Mutating a minibinder against a Vibrio IrrE N-terminal-like domain-containing protein

The starting design is a 75-residue minibinder that lays one strand alongside the end of its target's chain and rests a helix on the neighbouring surface. The target is an IrrE N-terminal-like domain-containing protein from Vibrio, possibly just one domain of it.

Target sequence: MVFDAIGNPSTFIDMYWNWKIPVDIEGISHNLGLSVVCDNELNSELEAKLNIANSKSGFKRYDLHLRPSISDEQKRYMIAHVIAYISMHHHSIHEGDANFFTIEDFSLESTSWSIRRCQQLALEYIIPKEAVDYLILKERITDLSALANKLGVSENAVYERLTQLKWLTMSAA

Starting binder: PLIIRVRNPDGDVVFEFTVSDGERIPRYIFTRLLQLKDELEEDPGDEDARRLFDEVAEVAEEFPSPRIERILRRR

Here is the predicted structure of the unmutated complex.
Amino acid sequence: MVFDAIGNPSTFIDMYWNWKIPVDIEGISHNLGLSVVCDNELNSELEAKLNIANSKSGFKRYDLHLRPSISDEQKRYMIAHVIAYISMHHHSIHEGDANFFTIEDFSLESTSWSIRRCQQLALEYIIPKEAVDYLILKERITDLSALANKLGVSENAVYERLTQLKWLTMSAA
Amino acid sequence: PLIIRVRNPDGDVVFEFTVSDGERIPRYIFTRLLQLKDELEEDPGDEDARRLFDEVAEVAEEFPSPRIERILRRR
């Protein structure tokens, strides 16, 4: 139910974002019923694993296991990506299922349609339009690296978000 | 070099930056084309997305790359 609603990124922002930058995606994940832990025994081919269980109250519980040696920025993106994945797929994933994520699943350069849709939604979760407006237009931050640092994401994620927002044009020098 | 201009909703350039790194230039162009292709697949009548796609494709001619060429063949 909640995961249907947040398929609309405006609903996610209106309901869960507290207007602080960077977005506290890990705190939001707990509010959504997604626990996040670092797993030292994660299979070496995996960046993450998602387990699904029903609670006694009948709501699904999601347990996300992450590789422990990831940066804070990568962790933020990976959590957002998995929230987007659940939003898109929760009707088709069930108790006892495990979903495995490789480095390719979190690539910003993937040609996979399903990965790119999760990417699009994930970036809307952790780089809200209003945060971009504030940092660029009000705070007058004019450097891609500085924006990325403030937002707690990679430079590539900021670039991708700015293209989604239609803020970018390019030319050959 | 690739020049990327960041614009506000009124169309004014608020800042710009230059990408001179030969490995990064194709990446910026590639992901931009992928995004526009996705938009056109969702709304084939989106004239703004079509125009932007053609503009980026023209920029891509200055920075040949095999993965960019594959996207452009499917336009």
């Amino acid at each position: 139910m909640v995961f249907d609603a947040i398929g609309n990124p405006s609903t996610f922002i209106d309901m869960y974002w507290n207007w602080k930058i960077p977005v506290d995606i890990e705190g939001i994940s707990h509010n959504l019923g997604l626990s996040v832990v670092c797993d030292n025994e994660l299979n070496s081919e995996l960046e993450a694993k998602l387990n699904i269980a029903n609670s006694k109250s009948g709501f699904k519980r999601y347990d996300l296991h992450l590789r422990p040696s990831i940066s804070d920025e990568q962790k933020r993106y990976m959590i957002a990506h998995v929230i987007a994945y659940i939003s898109m797929h929760h009707h088709s994933i069930h108790e006892g299922d495990a979903n495995f994520f490789t480095i390719e699943d979190f690539s910003l350069e993937s040609t996979s349609w399903s990965i790119r849709r999760c990417q699009q939604l994930a970036l809307e979760y952790i780089i809200p339009k209003e945060a971009v407006d504030y940092l660029i237009l009000k705070e007058r931050i004019t450097d891609l690296s500085a924006l990325a640092n403030k937002l707690g994401v990679s430079e590539n994620a900021v670039y991708e978000r700015l293209t989604q927002l239609k803020w970018l044009t390019m030319s050959a020098a | 070099p690739l020049i990327i201009r960041v614009r506000n909703p009124d169309g004014d350039v608020v800042f710009e930056f230059t990408v001179s790194d030969g490995e990064r230039i194709p990446r910026y162009i590639f992901t931009r084309l992928l995004q526009l292709k996705d938009e056109l697949e969702e709304d084939p009548g989106d004239e703004d997305a079509r125009r932007l796609f053609d503009e980026v494709a023209e920029v891509a001619e200055e920075f040949p790359s095999p993965r960019i060429e594959r996207i452009l063949r499917r336009r």

All structures and binding outcomes here are computer predictions, not measurements.

Binder I3, R5 and R7 pair backbone to backbone with target S171, T169 and W167, while I4, V6, V14, F15 and F17 cover a largely hydrophobic patch. The binder's first helix crosses more polar ground, forming salt bridges along its length. Throughout, residues numbered above 100 are the target's, and the rest are the binder's. Each mutant is built on the baseline, the best design so far, and compared with it.

1. Problem: Is the F15T, R27Y mutant worth pursuing for binding? Solution: No, it is predicted to bind far worse. On the second strand, F15 lies against target I136, T142 and L147, whereas threonine reaches only T142, hydrogen bonding to its backbone. In the first helix, Y27 gains a hydrogen bond to E160 but gives up arginine's salt bridge to E109 and hydrogen bond to N156. Either loss could be responsible.

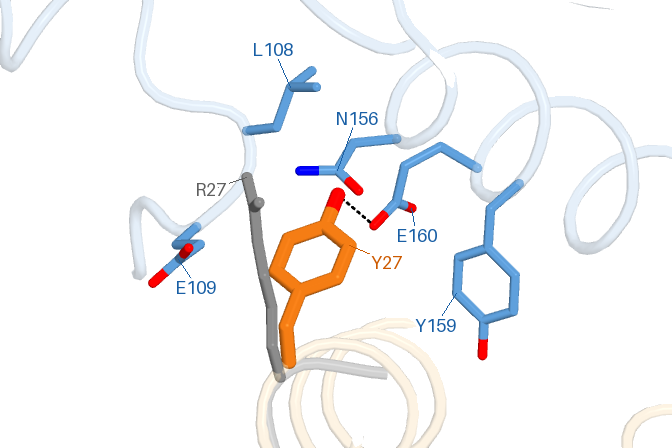
R27Y, with the old side chain in gray, the new one in orange, and target residues including E109, N156 and E160 in blue. In every panel, a dashed line is a polar contact in that particular model; the discussion ignores those that don't recur across predictions.

2. Problem: If the binder carries D38N and E42F, does its binding get stronger? Solution: No, predicted binding weakens sharply. These two acids in the first helix touch target W113 and pair with R116 and R117, respectively. Asparagine only grazes W113 and R116, and phenylalanine finds no lasting partner. Removing negative charge opposite two arginines is a plausible cause.

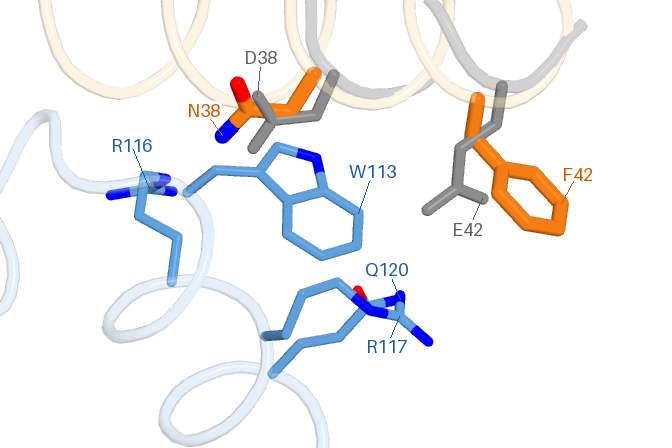
D38N and E42F beside target W113, R116, R117 and Q120.

3. Problem: Do R5N, I29M and E42Y tighten or loosen the grip on the target? Solution: They loosen the modelled grip greatly. N5 keeps the strand pairing with target T169 but drops the hydrogen bond to S171, and Y42 loses both W113 and R117. In the first helix, M29 settles against M170, which isoleucine only brushes, but this apparently cannot compensate.

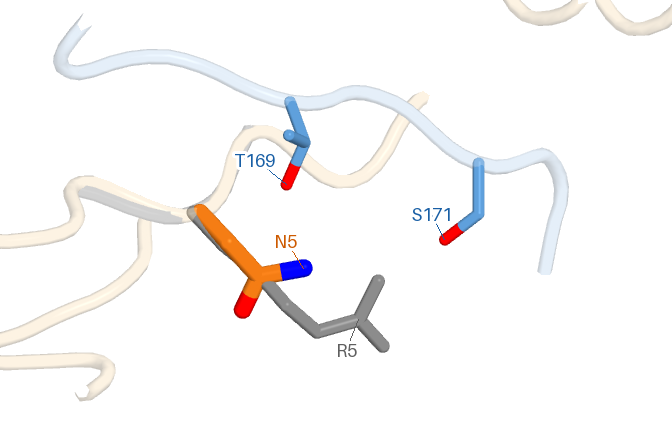
R5N with target T169 and S171.

4. Problem: Is the F15V, E62M mutant a promising route to binding? Solution: No, its computed binding is far worse. In the baseline, F15 covers the patch around target I136 and L147, and E62 in the second helix leans on A172. The mutant cannot be placed reliably on the target, so its contacts are unknown. Shrinking F15 is again a suspect, though again it has a companion mutation.

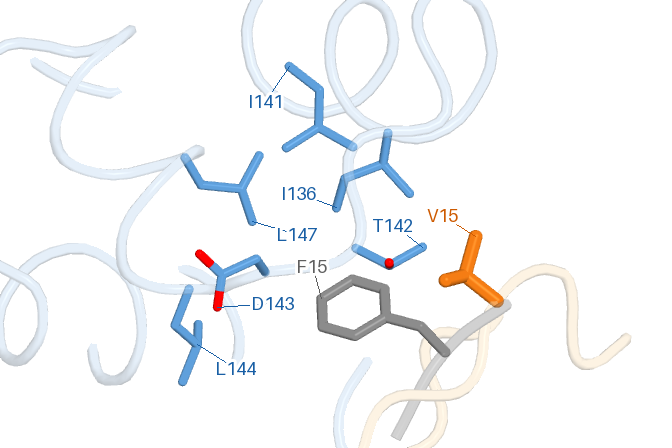
F15V among target residues including I136, T142 and L147.

5. Problem: With N8D and Q35H, does the binder hold its target more strongly? Solution: Yes, it is predicted to, and this mutant becomes the baseline. Loop position 8 skims target L137 both before and after. In the first helix, Q35 hydrogen bonds to E160, T163 and the backbone of Q164, while histidine instead rests against T163 and Q164. A ring may suit this spot better than a flexible amide whose hydrogen bonds compete with water, although N8D may contribute through its charge.

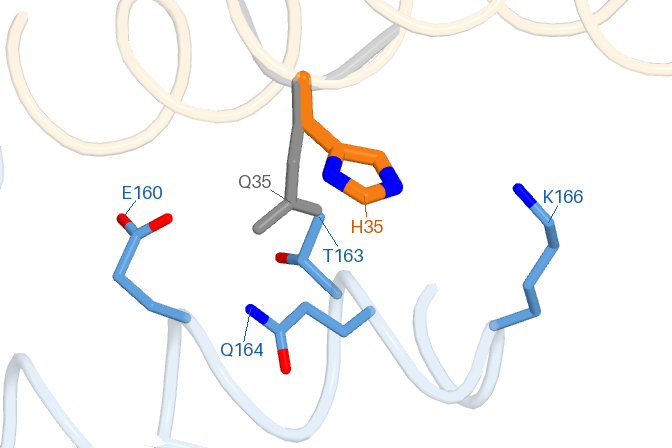
Q35H with target E160, T163, Q164 and K166.

6. Problem: Do I3A and P9F make the grip tighter or looser? Solution: Much looser, by prediction. A3 preserves the backbone bond to target S171 but loses isoleucine's contact with A173. In the loop, P9 sits against W167, whereas phenylalanine leaves it and scarcely reaches K129. Both changes remove nonpolar contact around the paired strand, which may explain the drop.

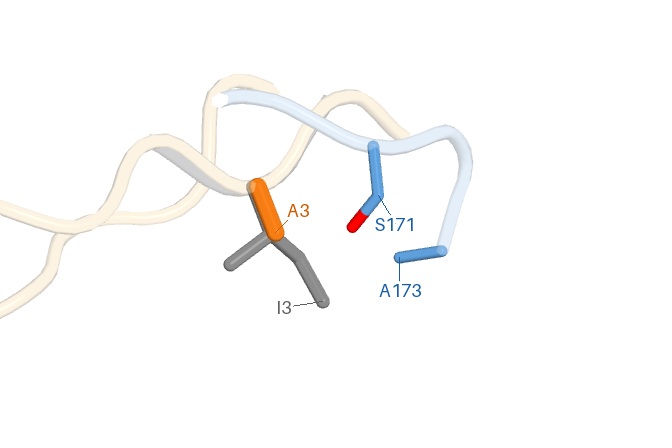
I3A next to target S171 and A173.

7. Problem: Is the R7W, L34F mutant worth taking further? Solution: No, it is expected to bind far worse. W7 retains arginine's contacts with target W167 and T169, and F34 in the first helix lies against R116 as leucine does, so the local contacts do not explain the result. Among the shifts elsewhere, binder D38 loses its salt bridge to R116, perhaps disturbed by the bulkier ring nearby.

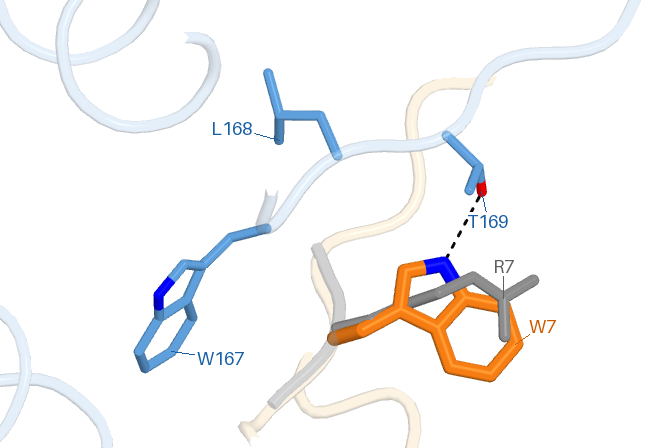
R7W alongside target W167, L168 and T169.

8. Problem: If the binder carries E39I and F63Q, is its binding strengthened? Solution: No, modelled binding is much weaker. In the baseline, E39 in the first helix forms a salt bridge with target K166, and loop residue F63 touches A172. No dependable arrangement emerges for the mutant. Isoleucine cannot supply the charge and glutamine is a poorer hydrophobic partner, so either might matter.

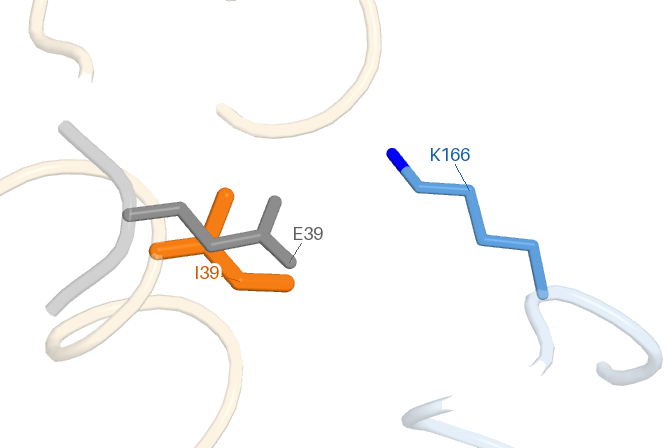
E39I with target K166.

9. Problem: Do I4W and R7Q firm up or slacken the hold? Solution: They slacken the predicted hold severely. Both lie in the paired strand, where I4 fits against target Y159 and L168, and R7 bonds to W167 and T169. The mutant's position is too uncertain to read contacts from. Tryptophan may be too large for position 4, but its effect cannot be separated from that of R7Q.

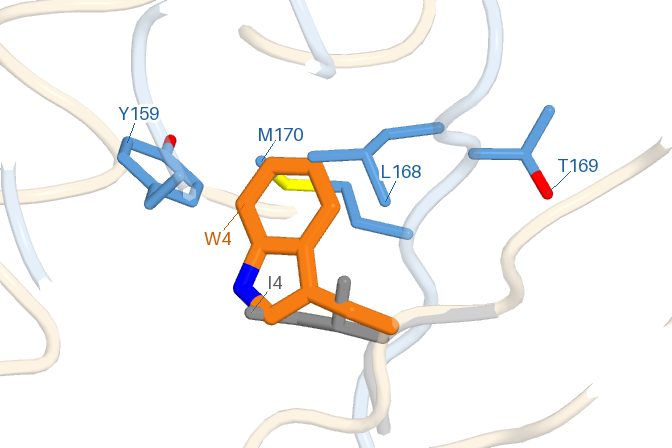
I4W among target Y159, L168, T169 and M170.

10. Problem: Does the I4S, R32K mutant merit pursuit? Solution: No, its predicted binding is far poorer. S4 hydrogen bonds to target Y159 but no longer touches L168, and binder V6 loses L168 too. In the first helix, K32 keeps arginine's contacts with T163 and M170 and its bond to the L168 backbone, yet also stops packing against that leucine. Uncovering L168 is a likely shared cost.

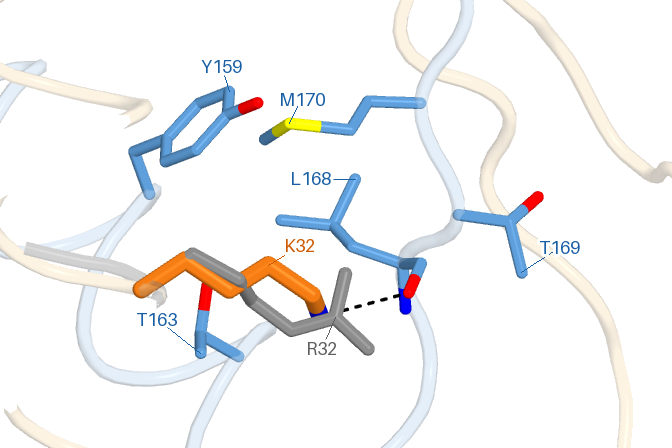
R32K with target residues including T163, L168 and M170.

11. Problem: Does binding grow stronger with R27E and E62D? Solution: No, it falls steeply in the prediction. R27 pairs with target E109 and bonds to N156, while E62 contacts A172. The mutant has no trustworthy bound structure. Glutamate facing E109 would turn attraction into repulsion, and R27Y also forfeits this salt bridge, although neither mutation is tested alone.

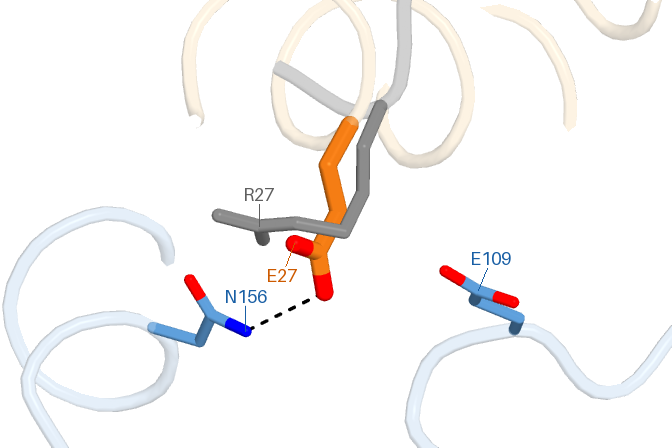
R27E with target E109 and N156.

12. Problem: Do Y28A, R32M and E39A tighten or loosen the grip? Solution: They loosen the computed grip. All three sit in the first helix. A28 keeps the backbone hydrogen bond to target Y159 but lacks the ring that rests on it. M32 still covers T163, L168 and M170 but loses the bond to the L168 backbone, and A39 gives up the K166 salt bridge. Any of these losses could contribute.

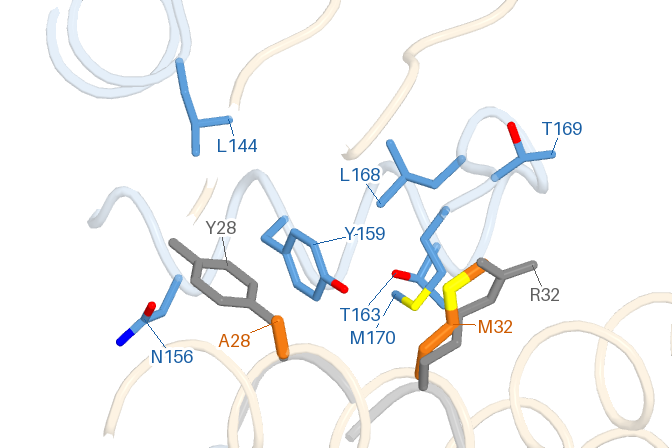
R32M and Y28A near target Y159, T163, L168 and M170.

13. Problem: Is the V6A, F63W, R67L mutant worth following up? Solution: No, it is modelled as binding far worse. On the first strand, V6 nestles among target L162, W167 and L168, while alanine hardly reaches the last two. W63 keeps phenylalanine's contact with A172, and L67 in the third helix loses the salt bridge to E109. The smaller hydrophobic side chain and the missing charge are both reasonable suspects.

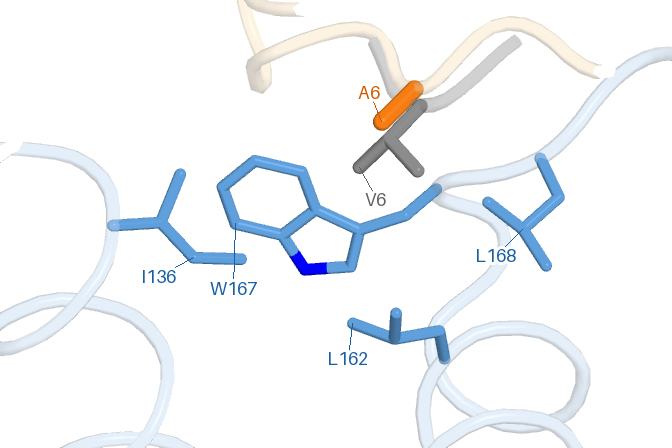
V6A amid target I136, L162, W167 and L168.

14. Problem: If the binder takes on R32Y and L34Q, does it bind more strongly? Solution: Yes, predicted binding improves, and both mutations join the baseline. Y32 preserves arginine's contacts with target T163, L168 and M170 as well as the hydrogen bond to the L168 backbone, a set that lysine and methionine each keep only in part. Tyrosine may do the same job with less flexibility and no positive charge near K166. Q34 stays against R116 and may be a better polar neighbour for it than leucine, so the credit cannot be divided.

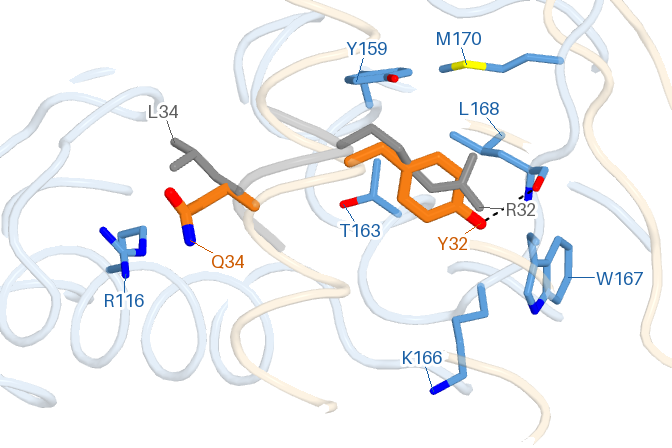
R32Y and L34Q with target residues including R116, T163, L168 and M170.

15. Problem: Do I29L, D48R and V59I leave the grip tighter or looser? Solution: Tighter, as modelled, and all three are carried forward. In the second helix, I59 adds target A172 to valine's contacts with M170 and S171. R48 lies against K166, which aspartate only grazes, though their like charges make the benefit unclear. L29 remains marginal to the interface. Elsewhere, binder R24 gains a salt bridge to E155 and Y28 a hydrogen bond to N156, while R27 loses a salt bridge to E160. The gain may reflect several small adjustments together.

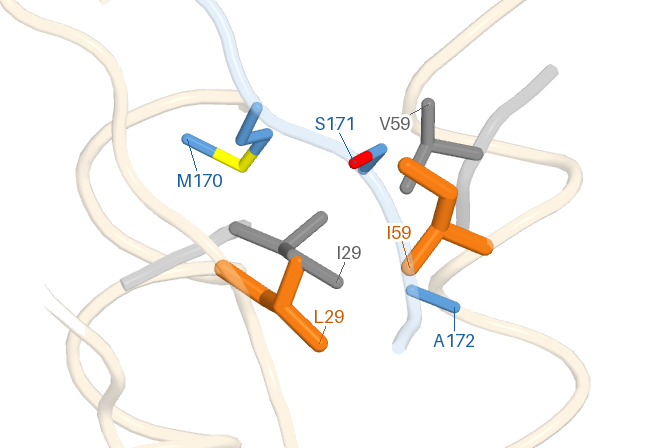
V59I and I29L with target M170, S171 and A172.

The best design overall is mutant 15, which carries N8D, I29L, R32Y, L34Q, Q35H, D48R and V59I. It is predicted to bind far better than the starting design, and its interface is modelled with confidence.

Final binder: PLIIRVRDPDGDVVFEFTVSDGERIPRYLFTYLQHLKDELEEDPGDERARRLFDEVAEIAEEFPSPRIERILRRR

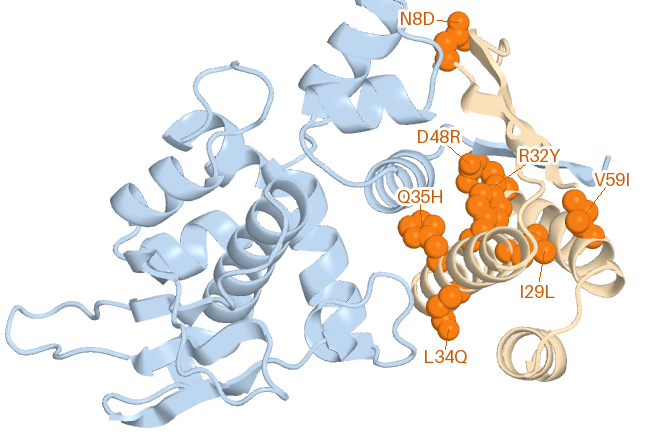
The whole final complex, with the target in pale blue, the binder in pale orange, and side chains that differ from the start as orange spheres.

What, then, does this target want from a binder? Since the mutations come in groups, the lessons for single positions are inferences. The predictions favor a strand paired with target W167 through A173 and backed by hydrophobic side chains: isoleucine at binder positions 3 and 4, valine at 6 and phenylalanine at 15. In the first helix, they favor an aromatic ring at 28 against Y159, a side chain at 32, such as tyrosine, that both covers L168 and hydrogen bonds to its backbone, and polar residues able to pack at 34 and 35. Aliphatic side chains at 56 and 59 cover target M170.

Around this core, the predictions favor complementary charges, with binder R24 facing E155, R27 and R67 facing E109, D38 facing R116, and E39 facing K166. They weigh against removing or reversing the charges at 27, 38, 39 and 67, putting aromatics at 42, replacing the strand's arginines, shrinking the hydrophobic anchors, or making position 4 either bulky or small and polar.